The binder covers a patch on a glutaredoxin domain-containing protein from Mucorales: a loop bearing a tyrosine, the adjoining helix, and a second tyrosine on another loop. That helix runs from a glycine and a phenylalanine, past an isoleucine and an arginine, to a cluster of aspartates. The binder faces it with helices 1 and 2.

Target sequence: MSVVTSGVKELVKKFIAENKVAVFSKTYCGFSIRAKDLLDDLNVDYKTIELNEHPEGGSIQDYLTEFTKQSTVPNIFINQQHIGGNSDLQAAHSSGKLAKLLKKD

Starting binder: SMTERLRARVIRLGTRVVLRMLERRRELRRAGRPLTPADQEAAREYLAAVDLLIAVNEDPGVDLEGAERRFAELGRKLDQ

Every structure and outcome here comes from computation, and none from an assay. Each variant is made from the incumbent, the best design so far, and compared with it. Mutations always refer to the binder.

## Variant 1: Ile11Thr and Val50Lys

Q: Ile11 on helix 1 grazes target Tyr28, and Val50 on helix 2 rests against target Gly30 and Arg34. Is the variant with Ile11Thr and Val50Lys predicted to hold onto the target as well as before?

A: No, far less well, and the starting design stays. No reliable bound arrangement emerges. A long, positive lysine beside target Arg34 is a plausible cause, but the two mutations cannot be separated.

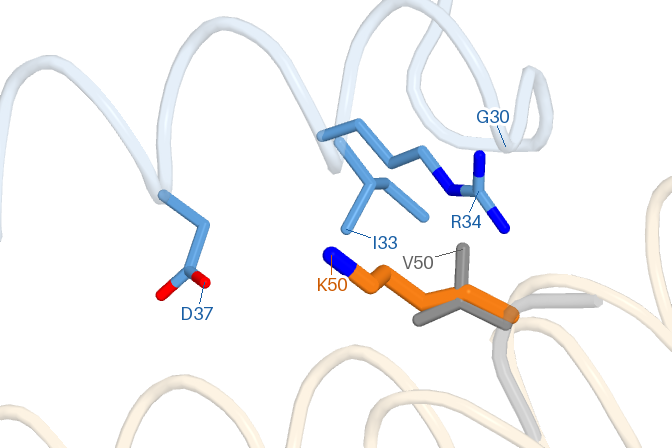
Val50Lys, laid onto the earlier design's pose, with the old side chain gray, the new one orange, and target Gly30, Ile33, Arg34 and Asp37 blue. These views use one predicted model apiece and draw its polar contacts as dashes; some don't hold up in repeat predictions, and the text doesn't count them.

## Variant 2: Leu47Ser and Asn57Gln

Q: On helix 2, Leu47 has no lasting target contact, while Asn57 hydrogen-bonds to the backbone of target Tyr28. How do Leu47Ser and Asn57Gln look for binding?

A: Very promising: predicted binding improves greatly, and both are carried forward. Ser47 hydrogen-bonds with target Arg34, and Gln57 reaches the backbone of target Gly30 as well as Tyr28. Binder Tyr46 gains a hydrogen bond to target Asp37, which loses its salt bridges to binder Arg25 and Arg29. The new polar contacts may help, though neither mutation can claim the credit alone.

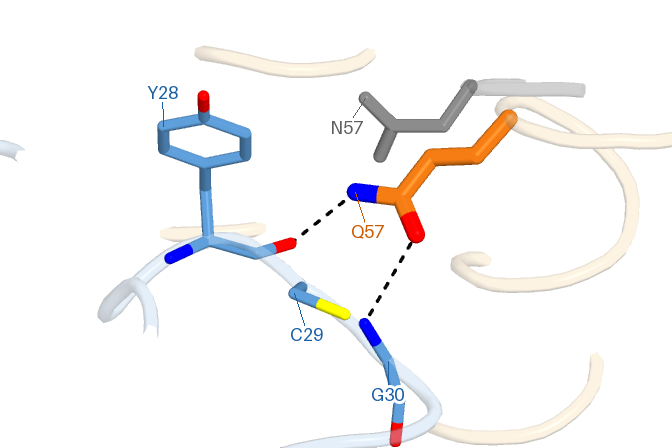
Asn57Gln beside target Tyr28, Cys29 and Gly30.

## Variant 3: Ile54Val

Q: Ile54 on helix 2 lies against target Gly30 and Phe31. Would the Ile54Val variant outcompete the incumbent for the target?

A: No, it is predicted to lose by a wide margin. Valine touches the same residues, but hydrogen bonds from binder Tyr46 and the Ser47 side chain disappear. Because glycine has no side chain, isoleucine's extra carbon may be needed to fill the space above it.

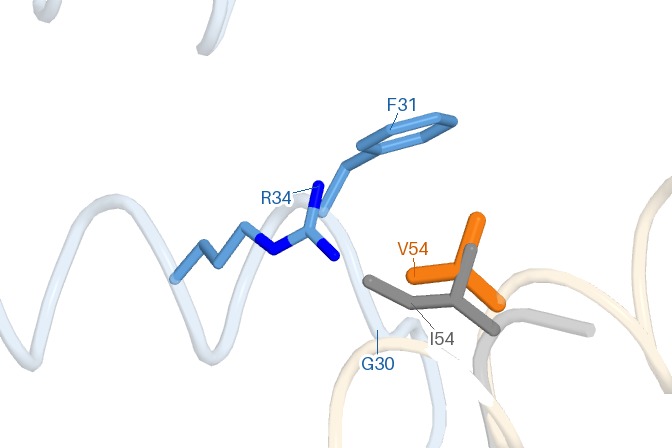
Ile54Val with target Gly30, Phe31 and Arg34.

## Variant 4: Arg29Thr

Q: Arg29 on helix 1 leans on target Asp40 and forms a salt bridge with Asp41. Does the Arg29Thr variant still hold on as well as before?

A: Yes, about as well in the prediction, so the incumbent stays. Threonine makes no persistent contact, which suggests that this salt bridge at the edge of the site is dispensable.

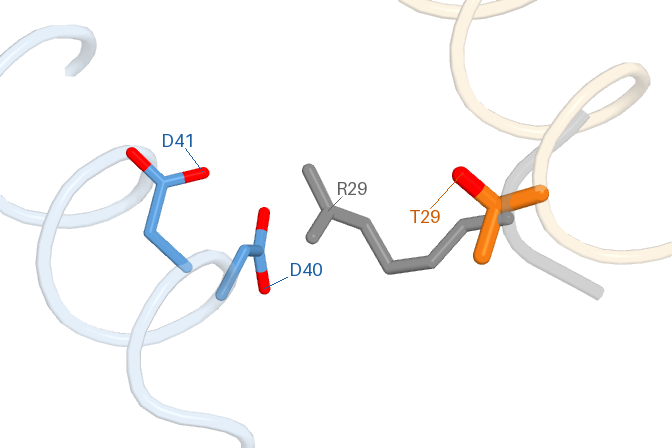
Arg29Thr near target Asp40 and Asp41.

## Variant 5: Val50Trp

Q: In the incumbent, Val50 nestles against target Ile33 and Arg34. How does Val50Trp look for binding?

A: Poor; predicted binding deteriorates sharply, and valine stays. The binder can no longer be placed with confidence, probably because the bulky indole ring cannot fit where the helices approach so closely.

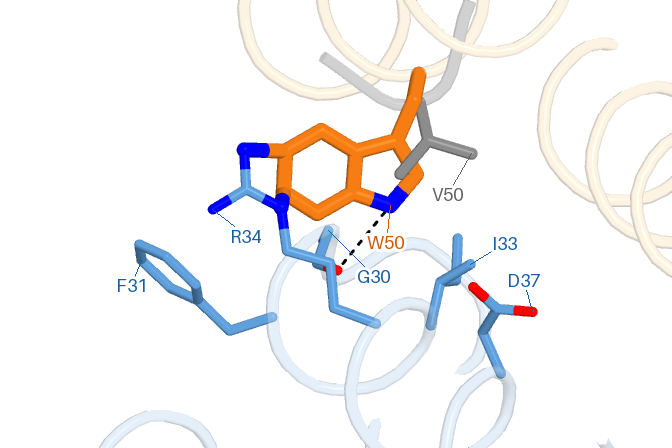
Val50Trp among target Gly30, Phe31, Ile33, Arg34 and Asp37.

## Variant 6: Ser47Thr

Q: Binder Ser47 hydrogen-bonds with target Arg34. Would the Ser47Thr variant outcompete the incumbent?

A: Plausibly not; they are predicted to be evenly matched, and serine stays. Threonine keeps a hydroxyl yet makes no steady contact, so serine's hydrogen bonds may matter less than they appear to.

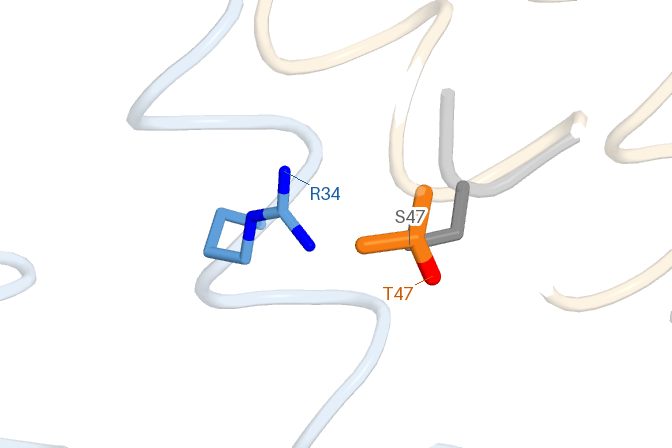
Ser47Thr beside target Arg34.

## Variant 7: Arg29Asn and Gln57Phe

Q: Binder Arg29 meets target Asp40 and Asp41, while binder Gln57 bonds to the backbone of target Tyr28 and Gly30. With Arg29Asn and Gln57Phe, does the binder hold on as well as before?

A: No, it is expected to hold on far less well, and neither is kept. No convincing complex forms. Since position 29 already tolerates threonine, suspicion falls on phenylalanine, whose ring cannot replace glutamine's hydrogen bonds.

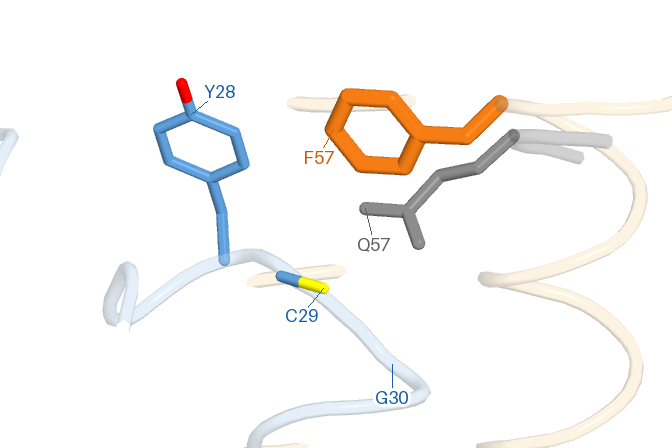
Gln57Phe with target Tyr28, Cys29 and Gly30.

## Variant 8: Asp51Glu and Gln57Phe

Q: Asp51 on helix 2 forms a salt bridge with target Arg34, and binder Gln57 bonds to the target backbone. How does Asp51Glu with Gln57Phe look for binding?

A: Poor; computed binding falls steeply, and both are dropped. The binder's placement is again uncertain. Gln57Phe is common to both failures and is the likelier cause, leaving the effect of the longer acid unknown.

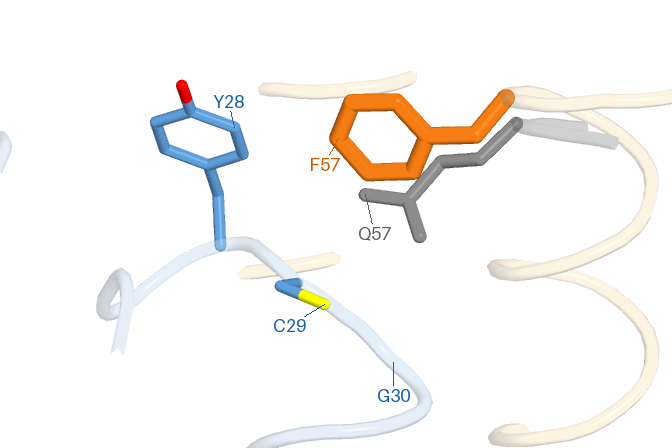
Gln57Phe in this variant, beside target Tyr28, Cys29 and Gly30.

## Variant 9: Asp51Trp

Q: Binder Asp51 pairs its negative charge with target Arg34. Would the Asp51Trp variant outcompete the incumbent?

A: No, the prediction has it losing heavily. Tryptophan lies against target Arg34, but the salt bridge is gone, as are the hydrogen bonds from binder Tyr46 and Ser47. Bulk seems a poor substitute for complementary charge here.

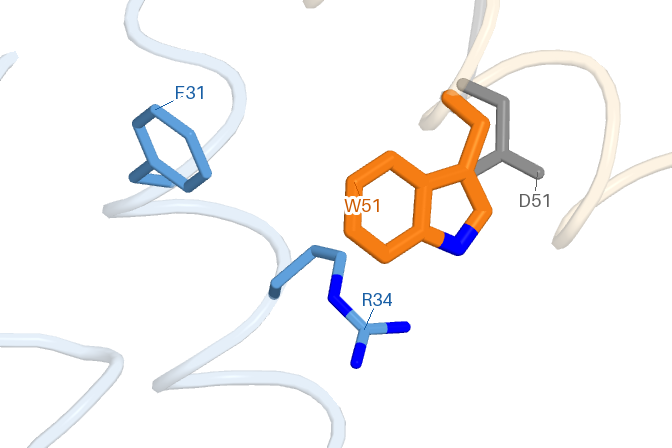
Asp51Trp with target Phe31 and Arg34.

## Variant 10: Leu53Gln

Q: Leu53 on helix 2 only brushes target Tyr28 and Ile33. Does the Leu53Gln variant still hold onto the target as well?

A: No, its modelled hold is weaker, and leucine stays. Gln53 hydrogen-bonds to the backbone of target Tyr28, while binder Gln57 loses its bond to target Gly30. The new bond may not repay the cost of taking a polar amide out of water.

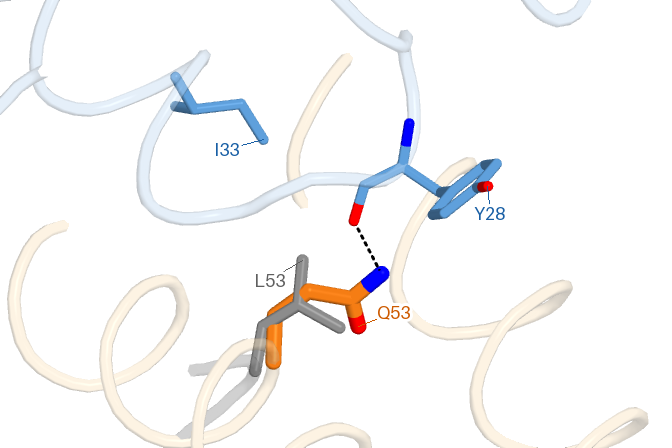
Leu53Gln near target Tyr28 and Ile33.

## Variant 11: Val50Met and Glu58Arg

Q: On helix 2, Val50 contacts target Ile33 and Arg34, and Glu58 rests on target Phe31. How do Val50Met and Glu58Arg look for binding?

A: Poor; predicted binding is far worse, and neither is kept. Methionine touches target Gly30, Ile33 and Arg34, while Arg58 only skims Phe31. Binder Tyr46 loses its packing and Ser47 its hydrogen bonds. Methionine may wedge the helices apart, though the charge reversal could also contribute.

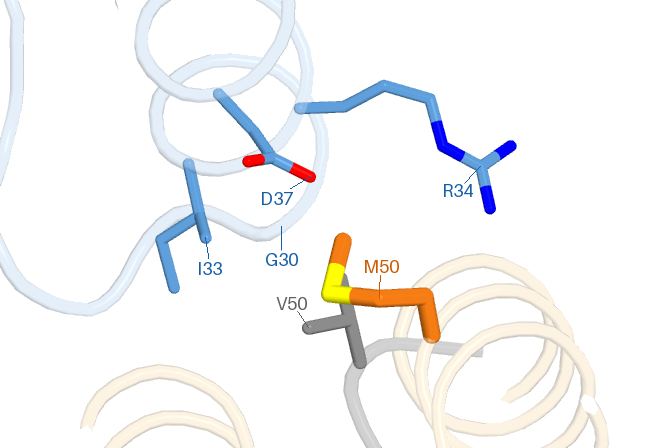
Val50Met among target Gly30, Ile33, Arg34 and Asp37.

## Variant 12: Asp51Pro and Glu58Asp

Q: Binder Asp51 pairs with target Arg34, and binder Glu58 touches target Phe31. Would a variant with Asp51Pro and Glu58Asp outcompete the incumbent?

A: No, it is expected to lose badly. It finds no dependable position on the target. Proline removes the charge and tends to disrupt helices, making it the likelier cause, although it is not tested alone.

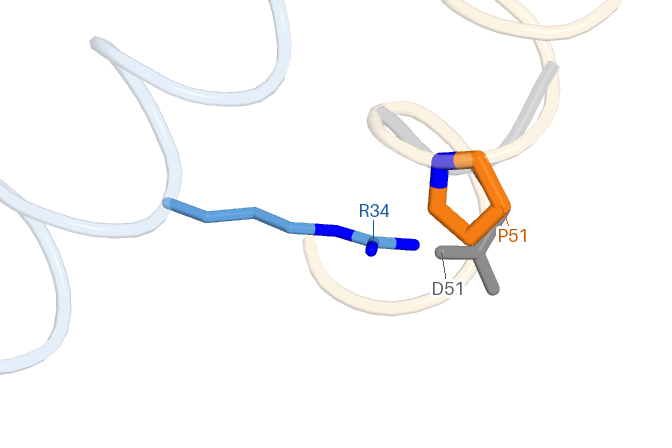
Asp51Pro beside target Arg34.

## Variant 13: Leu19Gln and Gly32Arg

Q: Leu19 on helix 1 lightly touches target Thr27 and Ile33, while Gly32, in a binder loop, has no lasting contact. With Leu19Gln and Gly32Arg, does the binder hold on as well as before?

A: Yes, and it is predicted to hold even better, so both join the incumbent. Gln19 hydrogen-bonds to the backbone of target Thr27, and binder Thr15 settles against that residue. Binder Gln57 loses its bond to target Gly30, and binder Glu58 leaves target Phe31. The new backbone bond is an appealing explanation, but Arg32, despite lacking a steady contact, could help through its charge.

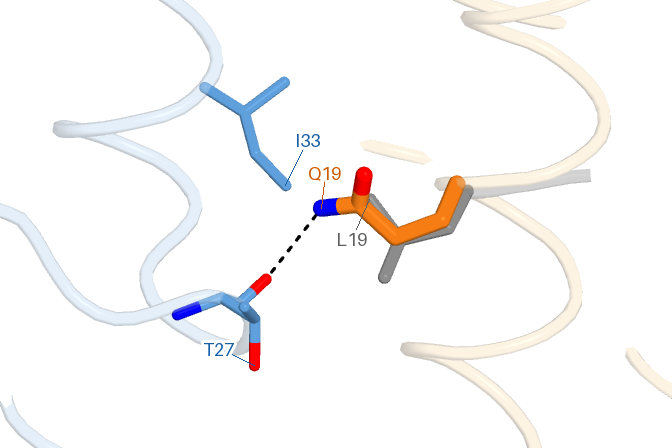
Leu19Gln with target Thr27 and Ile33.

## Variant 14: Glu58Gln

Q: Binder Glu58 now has no regular partner on the target. How does Glu58Gln look for binding?

A: Unremarkable, with predicted binding about unchanged, so glutamate stays. Glutamine merely grazes target Phe31, suggesting that the negative charge here contributes little.

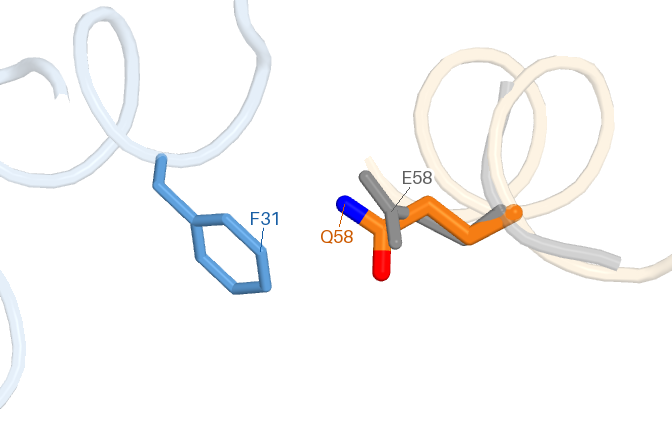
Glu58Gln near target Phe31.

## Variant 15: Arg26Lys

Q: Arg26 on helix 1 forms a salt bridge with target Asp40 and a hydrogen bond to target Tyr46. Would the Arg26Lys variant outcompete the incumbent?

A: No, it is predicted to lose. Lysine keeps the charge but neither contact. Arginine's longer reach and broad, hydrogen-bonding tip probably suit this spot better.

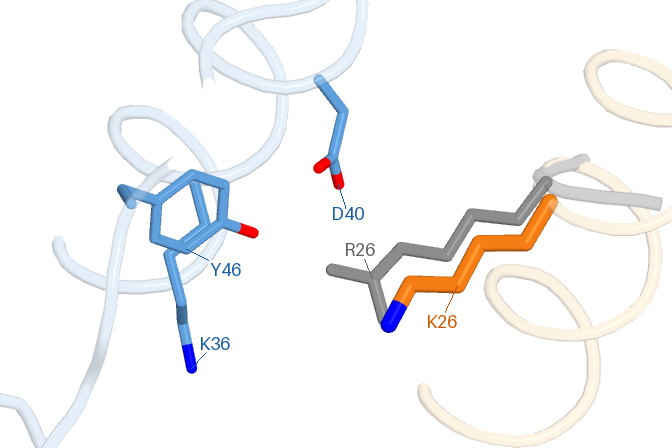
Arg26Lys with target Lys36, Asp40 and Tyr46.

## Variant 16: Leu22Arg

Q: Leu22 on helix 1 makes only glancing contact with target Asp37 and Asp40. Does the Leu22Arg variant still hold on as well as before?

A: Yes, and even better by computation, making it the incumbent. Arg22 forms salt bridges with these aspartates and takes over from binder Arg26 the hydrogen bond to target Tyr46. Binder Arg25 also regains its salt bridge to target Asp37. A positive side chain likely suits this acidic surface better than a hydrophobic one.

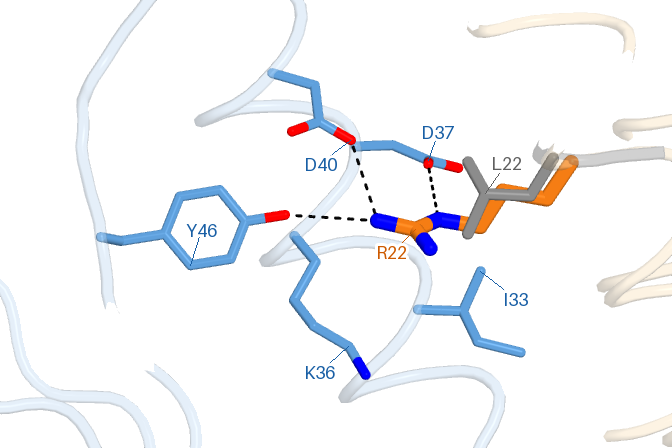
Leu22Arg among target Ile33, Lys36, Asp37, Asp40 and Tyr46.

## Variant 17: Ile11Tyr

Q: Binder Ile11 now sits against target Tyr28. How does Ile11Tyr look for binding?

A: Poor; predicted binding deteriorates, and isoleucine stays. Tyr11 packs against target Tyr28 and hydrogen-bonds to its backbone, but binder Gln57 loses its own bond there, and binder Val50 leaves target Gly30. The larger ring may gain its contact by unsettling helix 2.

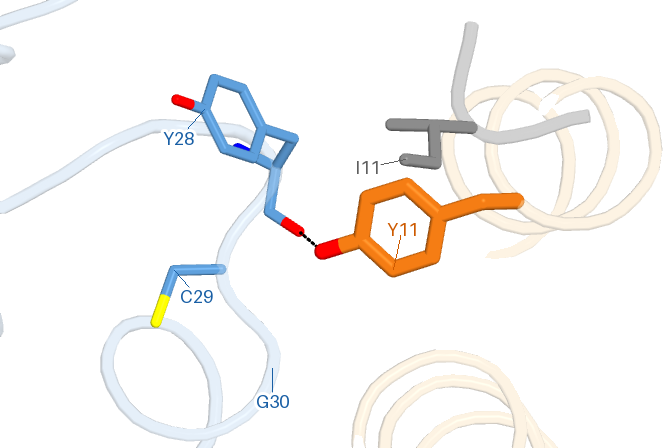
Ile11Tyr beside target Tyr28, Cys29 and Gly30.

## The design and its target

The best design overall is variant 16, which carries Leu19Gln, Leu22Arg, Gly32Arg, Leu47Ser and Asn57Gln. It is predicted to bind far better than the start, with a confidently modelled interface.

Final binder: SMTERLRARVIRLGTRVVQRMRERRRELRRARRPLTPADQEAAREYSAAVDLLIAVQEDPGVDLEGAERRFAELGRKLDQ

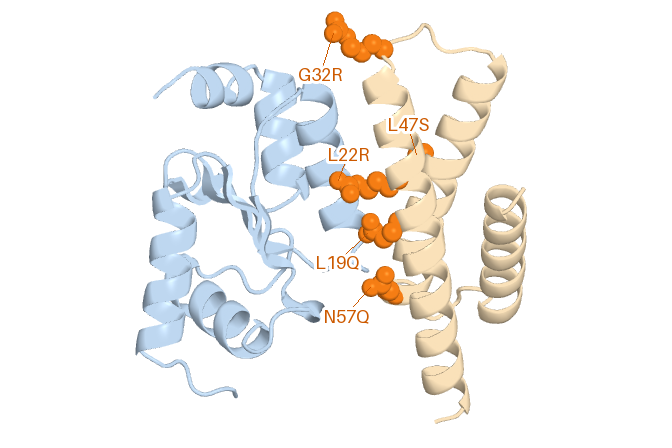
The whole final complex, with the target pale blue, the binder pale orange, and side chains that differ from the start as orange spheres.

The predictions favor a closely fitted hydrophobic centre, with binder Val50 and Ile54 covering target Gly30, Phe31, Ile33 and Arg34, and leucine retained at binder position 53. Around it they favor complementary charge: binder Asp51 for target Arg34, and arginines at binder positions 22 and 26 for the aspartate cluster. At the target's Thr27 and Tyr28 loop, they favor binder Ile11 for packing and glutamines at 19 and 57 for backbone hydrogen bonds, although each glutamine arrives alongside another mutation. Binder positions 29, 47 and 58 tolerate the single substitutions tried.

The predictions argue against bulk at binder position 50, a shorter side chain at 54, loss of the acid at 51, lysine at 26 and, probably, an aromatic ring at 57. They also disfavor glutamine at 53 and tyrosine at 11, each of which adds a hydrogen bond while an existing one is lost.